# A nanobody against the Phlebotomus molybdopterin synthase sulfur carrier subunit

The starting design is a 125-residue nanobody that lays its CDR2 loop against a strand of the target and reaches two helices with CDR3. All structures and effects described here come from comparing computer-predicted interfaces, not from measurement.

Starting nanobody: QVQLVESGGGSVQAGGSLRLSCVASGDISSIKMVGWFRQAPGKEREGVAALDSEDSIIYYADSVKGRFTVSLDNAKNTVYLQMNSLKPEDTALYYCAARPDSRGRFSALEKYDYWGQGTQVTVSA

Target, the sand fly sulfur carrier subunit: MSDRVQVKVLFFAKCREIAGVSSVLYCVPPRVDRHLLVDEICDKFGFGNIRENLIVAINEQYCSAEAGGVLEIKEGDEIALIPPISGG

Folding the sequences together gives this model.
Amino acid sequence: MSDRVQVKVLFFAKCREIAGVSSVLYCVPPRVDRHLLVDEICDKFGFGNIRENLIVAINEQYCSAEAGGVLEIKEGDEIALIPPISGG
Amino acid sequence: QVQLVESGGGSVQAGGSLRLSCVASGDISSIKMVGWFRQAPGKEREGVAALDSEDSIIYYADSVKGRFTVSLDNAKNTVYLQMNSLKPEDTALYYCAARPDSRGRFSALEKYDYWGQGTQVTVSA
């Protein structure tokens, strides 16, 4: 059953360098476990080495541990993948 | 074996438009992404745009976003690059390329197994 919504995925800093673009239109489930979403995107765009340090933001609001593990996403949302600080 | 043939290049004045075509033939069922690249004299070959048919993603380099559009005609096995608002900086030999994997960076030259011969685009001021 296809229950996906189209969002704009934004890549910053190291994510932008790895992906080679600053954003893409991508389809995601409208209710999705945070870790599953991050795994899917990291597998697709090659973020394996930095996956555990990525910060996720939806419409410029950071997803905190207090939000549990499930994201609610709607058509036209912006999902940002933000590496914090990369060590040398 | 996959063969790619570009066409549609030419000379236009700045602000003009051109549409490039890339016709694919051979064992094309294994191809997951088709990319457009360009190389100006004395410069490295760079990614311009790509179509990921596996996940229906279209990539654009920042320098062409909003001006170039990629499209596909499955019936003709042809990928198009519509180039609008052309600038002298767009002058280059344009290549079509194909790869069997859609993961990672769309512009990674080493991931593309098949390349066309190129079609020249010249944009005069």
């Amino acid at each position: 059953m296809s229950d996906r919504v189209q969002v704009k995925v934004l890549f910053f800093a190291k994510c932008r360098e790895i992906a080679g673009v600053s954003s893409v239109l991508y389809c995601v489930p409208p209710r999705v476990d945070r870790h599953l979403l991050v795994d899917e995107i990291c597998d697709k765009f090659g973020f394996g080495n930095i996956r555990e340090n990525l910060i996720v933001a939806i419409n410029e609001q950071y997803c905190s541990a207090e939000a549990g593990g499930v994201l609610e996403i709607k058509e036209g949302d912006e999902i940002a993948l933000i590496p914090p600080i990369s060590g040398g | 074996q996959v063969q790619l043939v570009e066409s549609g290049g030419g000379s236009v004045q700045a602000g003009g438009s051109l549409r490039l075509s890339c016709v694919a033939s051979g064992d094309i069922s294994s191809i997951k992404m088709v990319g457009w690249f360009r190389q100006a004299p004395g410069k490295e070959r760079e990614g311009v745009a790509a179509l990921d048919s596996e996940d229906s993603i279209i990539y654009y380099a920042d320098s062409v976003k909003g001006r170039f559009t990629v499209s596909l005609d499955n019936a003709k096995n042809t990928v198009y690059l519509q180039m609008n608002s052309l600038k002298p900086e767009d002058t280059a030999l344009y290549y079509c390329a194909a790869r069997p994997d859609s993961r990672g960076r769309f512009s990674a030259l080493e991931k593309y197994d098949y390349w066309g011969q190129g079609t020249q685009v010249t944009v005069s001021a």

Numbering is sequential along each chain, not by an antibody scheme. In CDR2, I57 and Y59 cover a hydrophobic patch formed by target V21, V24, Y26 and F45, while D52 and D55 make salt bridges to target K44. CDR3 hydrogen-bonds to that lysine through S102 and G104, and R105 and F106 lie along target residues 17 to 21. Framework D62 pairs with target R16.

Each variant is built on the incumbent, the best design so far, and compared with it.

## 1. I57R

What happens when arginine takes the place of I57 in CDR2?

Predicted affinity falls sharply. The isoleucine packs against target V24, Y26 and F45, whereas the variant has no reliable pose. Arginine probably brings a charge into a greasy patch, close to the positive target K44.

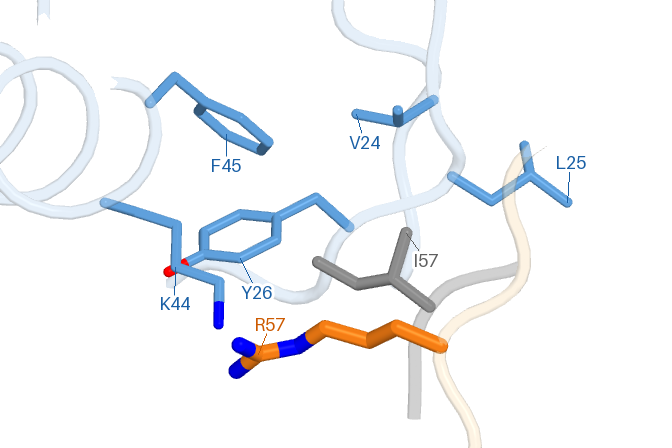
I57R, overlaid on the earlier pose, beside target V24, L25, Y26, K44 and F45, with the old side chain gray, the new one orange and target residues blue. The close-ups each come from a single predicted structure, whose polar contacts are dashed; the description keeps to bonds found in a majority of the models.

## 2. R103G

How does the design respond to glycine at CDR3 position 103?

The swap lowers predicted affinity. R103 only grazes target D43 and K44, yet without it the placement becomes uncertain. Such faint contacts explain little, though lost attraction to target D43 or a floppier loop could contribute.

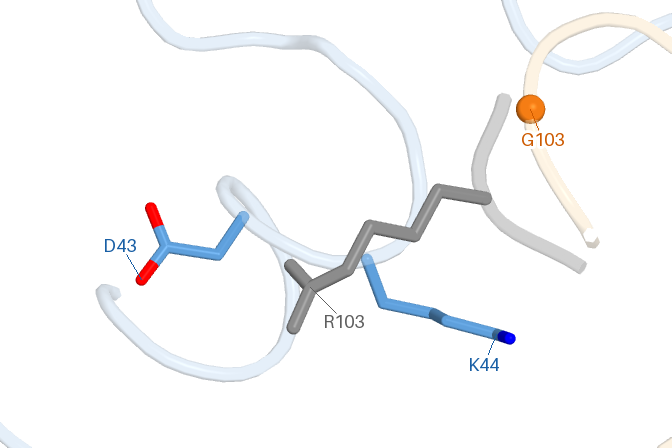
R103G with target D43 and K44.

## 3. R103E

And if the charge at 103 is reversed?

Again predicted affinity falls, and no dependable pose emerges. Glutamate might complement target K44, but it would repel target D43. Together with the glycine result, this suggests that the arginine's positive charge is useful here.

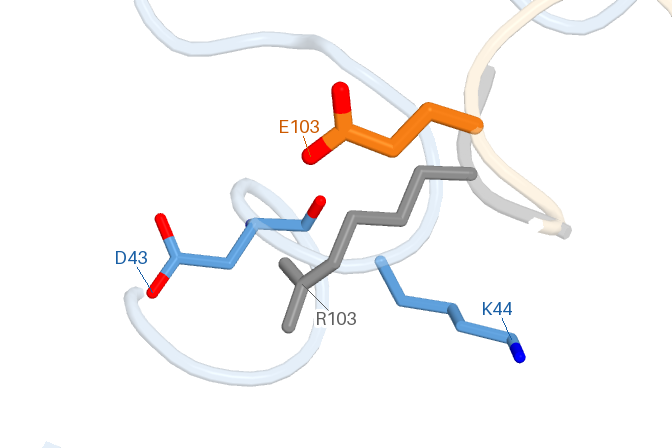
R103E with target D43 and K44.

## 4. E54L + S102Y

What do leucine in CDR2 and tyrosine in CDR3 do together?

They bring predicted affinity down. E54 just brushes target K44, while S102 hydrogen-bonds to it. Tyrosine may be too large to reproduce that bond, but the variant cannot be placed with confidence, and either swap could be responsible.

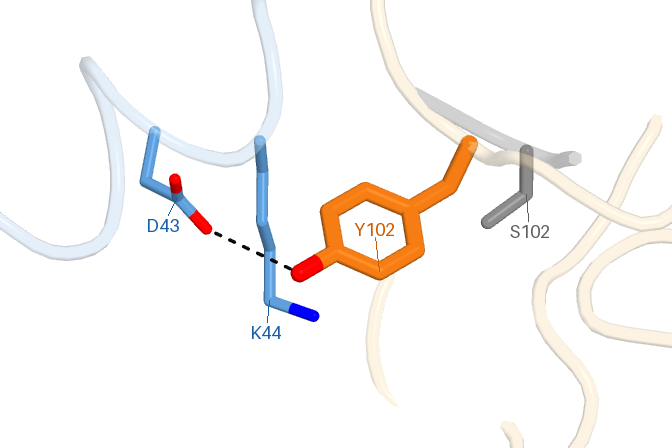
S102Y with target D43 and K44.

## 5. F106L

Does it matter whether CDR3 position 106 is aromatic or aliphatic?

Predicted affinity holds about level, so the incumbent stays. F106 rests on target V21, whereas leucine rests on target F45. Binder S56 and I58 gain backbone hydrogen bonds to target C27 and L25, and I57 reaches target K44. In exchange, Y59 leaves target V24 and F45, and D62 loses target R16. The gains and losses appear to cancel.

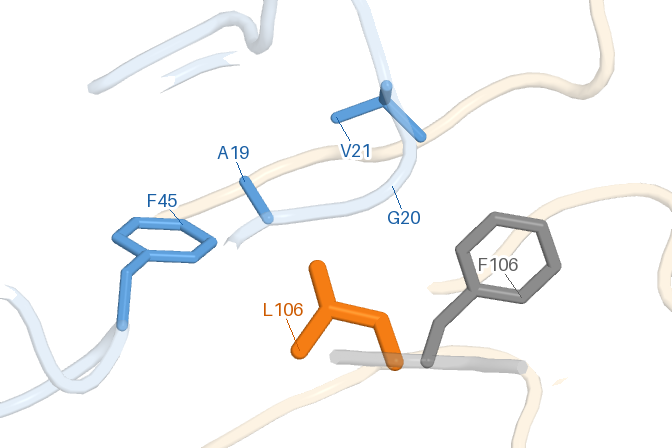
F106L with target A19, G20, V21 and F45.

## 6. Y59D

What follows from putting aspartate at CDR2 position 59?

A steep fall in predicted affinity follows. The tyrosine spreads across target V21, V24 and F45, and the variant finds no convincing pose. Aspartate is likely too short to cover this surface and too costly to strip of water.

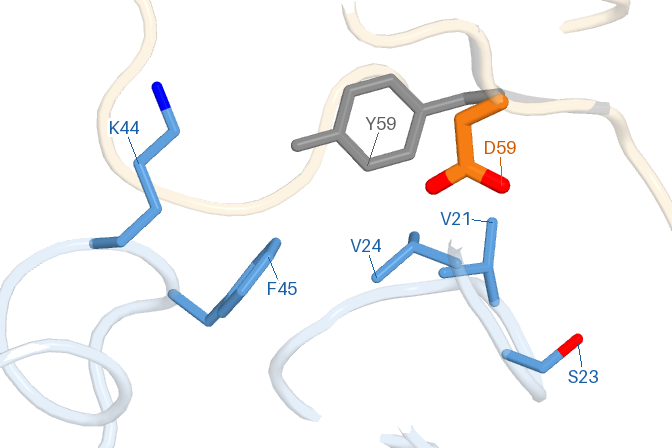
Y59D, overlaid on the earlier pose, with target V21, S23, V24, K44 and F45.

## 7. R103I + A108L

How do two hydrophobic swaps in CDR3 fare?

Predicted affinity drops, leaving the pose unresolved. A108 has no persistent target contact, and isoleucine cannot offer target D43 the charge of R103. Losing the arginine may be explanation enough, although the leucine's share is unknown.

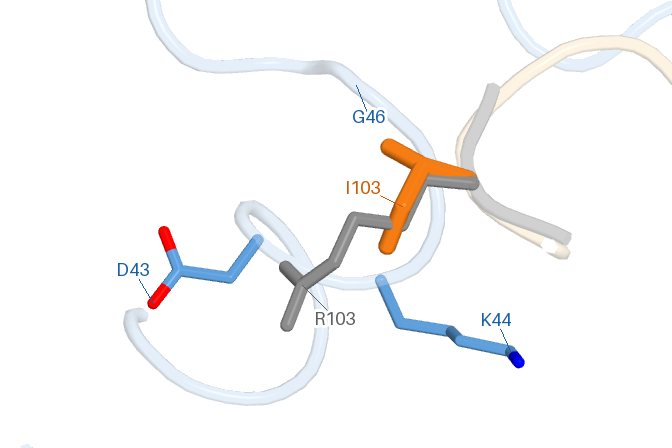
R103I with target D43, K44 and G46.

## 8. D55R + R103V

What if CDR2 gains an arginine while CDR3 gives one up?

This variant's predicted affinity falls too, with no trustworthy pose. Binder D55 packs against target K44 and forms a salt bridge with it, so arginine could introduce repulsion. Since R103 also goes, the result cannot show whether the aspartate itself is valuable.

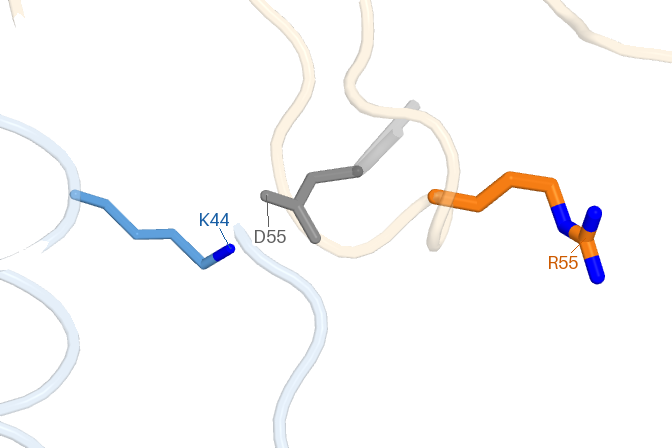
D55R with target K44.

## 9. D55A

What is the effect of alanine alone at position 55?

Predicted affinity rises, and D55A becomes the incumbent. The salt bridge to target K44 disappears, and alanine only skims target C27. Binder S56 and I58 now form backbone hydrogen bonds with target C27 and L25, and I57 adds packing against target K44. Y59 lets go of target V21, and D62 of target R16.

A smaller, neutral residue plausibly lets CDR2 settle along the target strand while D52 still serves the lysine. F106L produces the same backbone bonds without a net gain, but here Y59 also keeps hold of target V24 and F45.

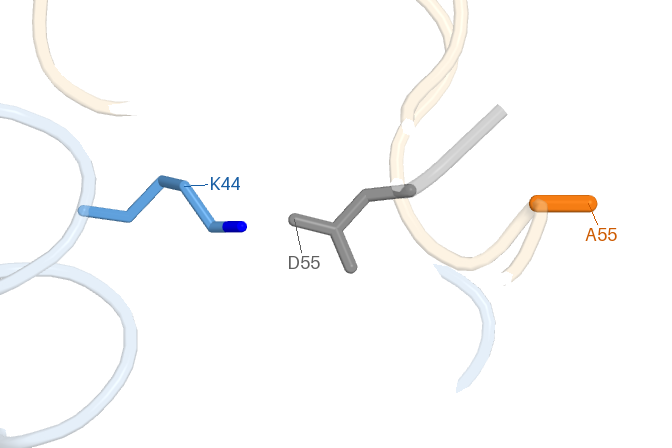
D55A with target K44.

## 10. S53T + G104I

How does the new incumbent take threonine at 53 and isoleucine at 104?

Predicted affinity plunges, and the pose becomes uncertain. S53 in CDR2 has no lasting target contact, but G104 in CDR3 bonds backbone to backbone with target K44. A branched side chain could obstruct that close approach, making G104I the likelier cause, though it is not tested alone.

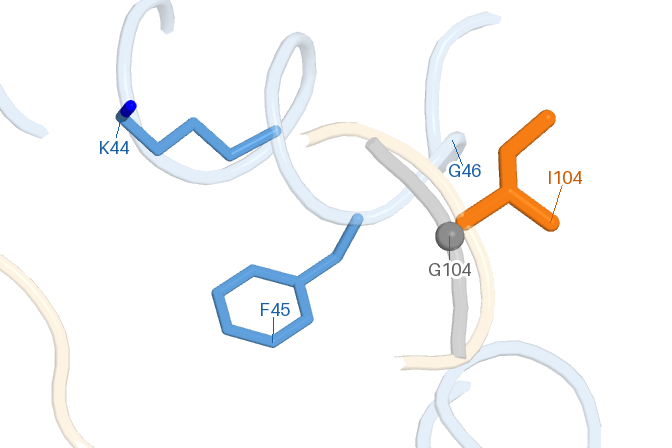
G104I with target K44, F45 and G46.

## 11. S56T + G104I

What happens when G104I is paired with threonine at CDR2 position 56?

The fall in predicted affinity is again large. T56 keeps the backbone bond to target C27, packs on target Y26 and hydrogen-bonds to target R4. I104 packs against target A19 and F45 but loses the backbone bond to target K44.

Binder F106 moves onto target V24 and F45 as Y59 leaves them. Binder D62 loses a hydrogen bond to target S22, and binder K65 approaches the like-charged target K8. The shared G104I probably distorts the interface, and its new packing does not compensate.

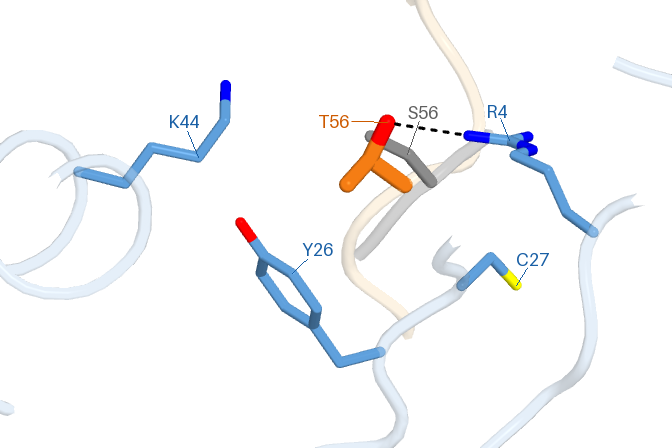
S56T with target R4, Y26, C27 and K44.

## 12. S56T + I57V

What does S56T do alongside valine at 57?

Predicted affinity is essentially unchanged, and the pair is not kept. T56 again adds contacts with target R4 and Y26, and the backbone of binder E54 bonds to target R4. The shorter V57 retains target V24, Y26 and K44 but no longer reaches F45. These changes may offset each other, and S56T looks an unlikely source of the previous fall.

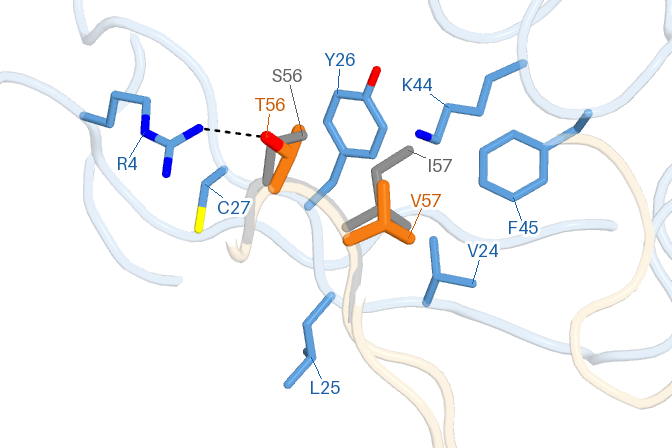
I57V and S56T with target R4, V24, L25, Y26, C27, K44 and F45.

## 13. M33V + R103T

What comes of valine in CDR1 and threonine at 103?

Predicted affinity falls a long way, and no firm pose remains. In the current incumbent, R103 forms a salt bridge with target D43, which threonine cannot replace. M33 has no consistent target contact, but changing it might disturb the nanobody's own loop packing.

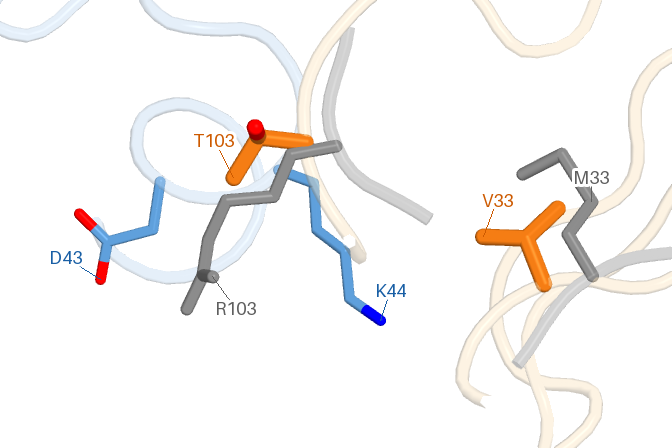
R103T and M33V with target D43 and K44.

## 14. E54D + I57V

How does I57V perform with a shorter acid at 54?

The pair raises predicted affinity and joins D55A in the incumbent. E54 has no steady contact, while D54 lightly touches target R4, perhaps with some charge attraction. V57 again gives up target F45, and binder Y60 loses its packing on target L25. These contacts do not readily explain the gain, and neither swap is isolated.

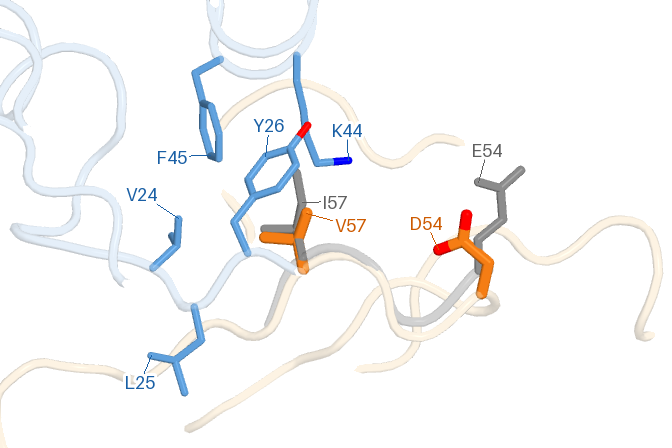
I57V and E54D with target V24, L25, Y26, K44 and F45.

## 15. S53T + S56T

What changes when both CDR2 serines become threonines?

Up goes predicted affinity, and both swaps are carried forward. Position 53 still makes no regular target contact. T56 preserves the backbone bond to target C27 and adds packing on target Y26. Threonine's extra methyl group and preference for extended backbones may suit this strand pairing, but the credit belongs to the pair.

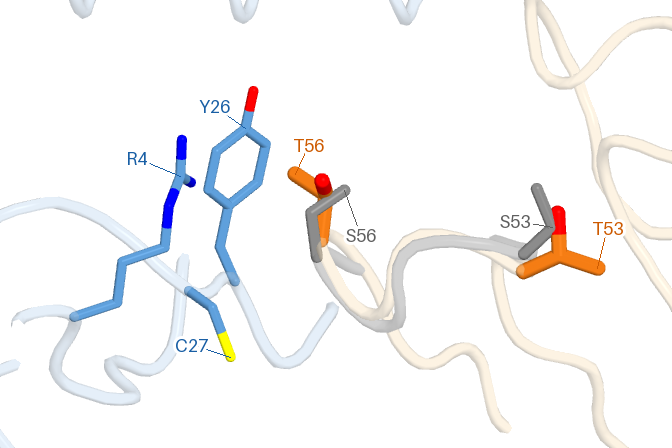
S56T and S53T with target R4, Y26 and C27.

## 16. R103T + S107W

What is the result of threonine at 103 with tryptophan at CDR3 position 107?

Predicted affinity falls heavily, so the incumbent stands. T103 packs on target K44 but forfeits the salt bridge to target D43, and W107, like the serine, finds no stable contact. Binder V57, Y59 and Y60 gain packing on target F45, V21 and L25, respectively. However, Y59 loses target F45, and framework D62 and K65 lose hydrogen bonds to target S22. The missing arginine is a plausible cause, though tryptophan may contribute.

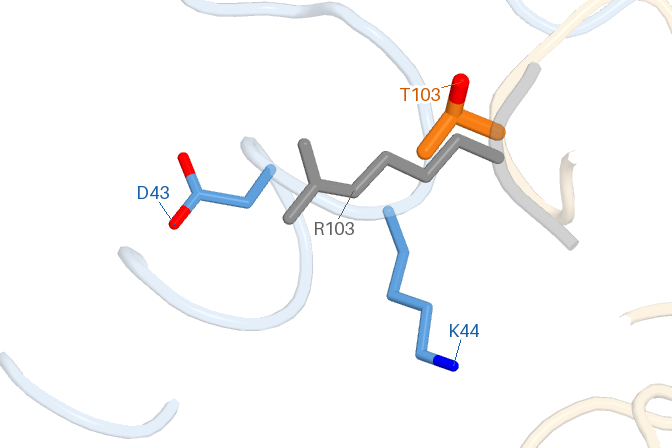
R103T with target D43 and K44.

## The resulting design

The best design is variant 15, carrying S53T + E54D + D55A + S56T + I57V, all in CDR2. Its predicted affinity is far above the starting design's, and its interface is modelled with confidence.

Final nanobody: QVQLVESGGGSVQAGGSLRLSCVASGDISSIKMVGWFRQAPGKEREGVAALDTDATVIYYADSVKGRFTVSLDNAKNTVYLQMNSLKPEDTALYYCAARPDSRGRFSALEKYDYWGQGTQVTVSA

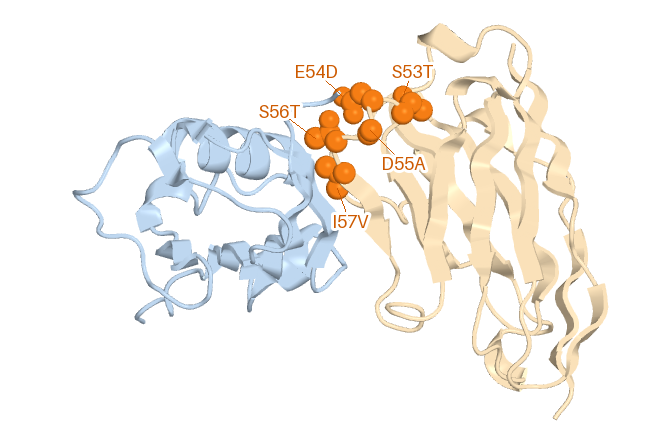
The final complex, with the target pale blue, the binder pale orange and side chains that differ from the start as orange spheres.

## What this target wants

The predictions favor a CDR2 that pairs with the target strand, bonding through the backbones of T56 and I58 to target C27 and L25. Alanine at 55 is preferred to aspartate, despite the lost salt bridge. Position 57 suits a branched hydrophobic residue against target V24 and Y26, and 59 suits tyrosine over target V24 and F45. The charged swaps tried at 57 and 59 are strongly disfavored.

Around target D43 and K44, the models favor an acid at binder position 52, a small polar residue at 102, arginine at 103 and glycine at 104. Every variant lacking R103 or G104 has lower predicted affinity, so replacing either is best avoided. R105 bonds to the backbone of target E17 and I18, and position 106 accepts phenylalanine or leucine. Framework D62 and K65 complete the predicted interface with polar contacts to target S22 and S23.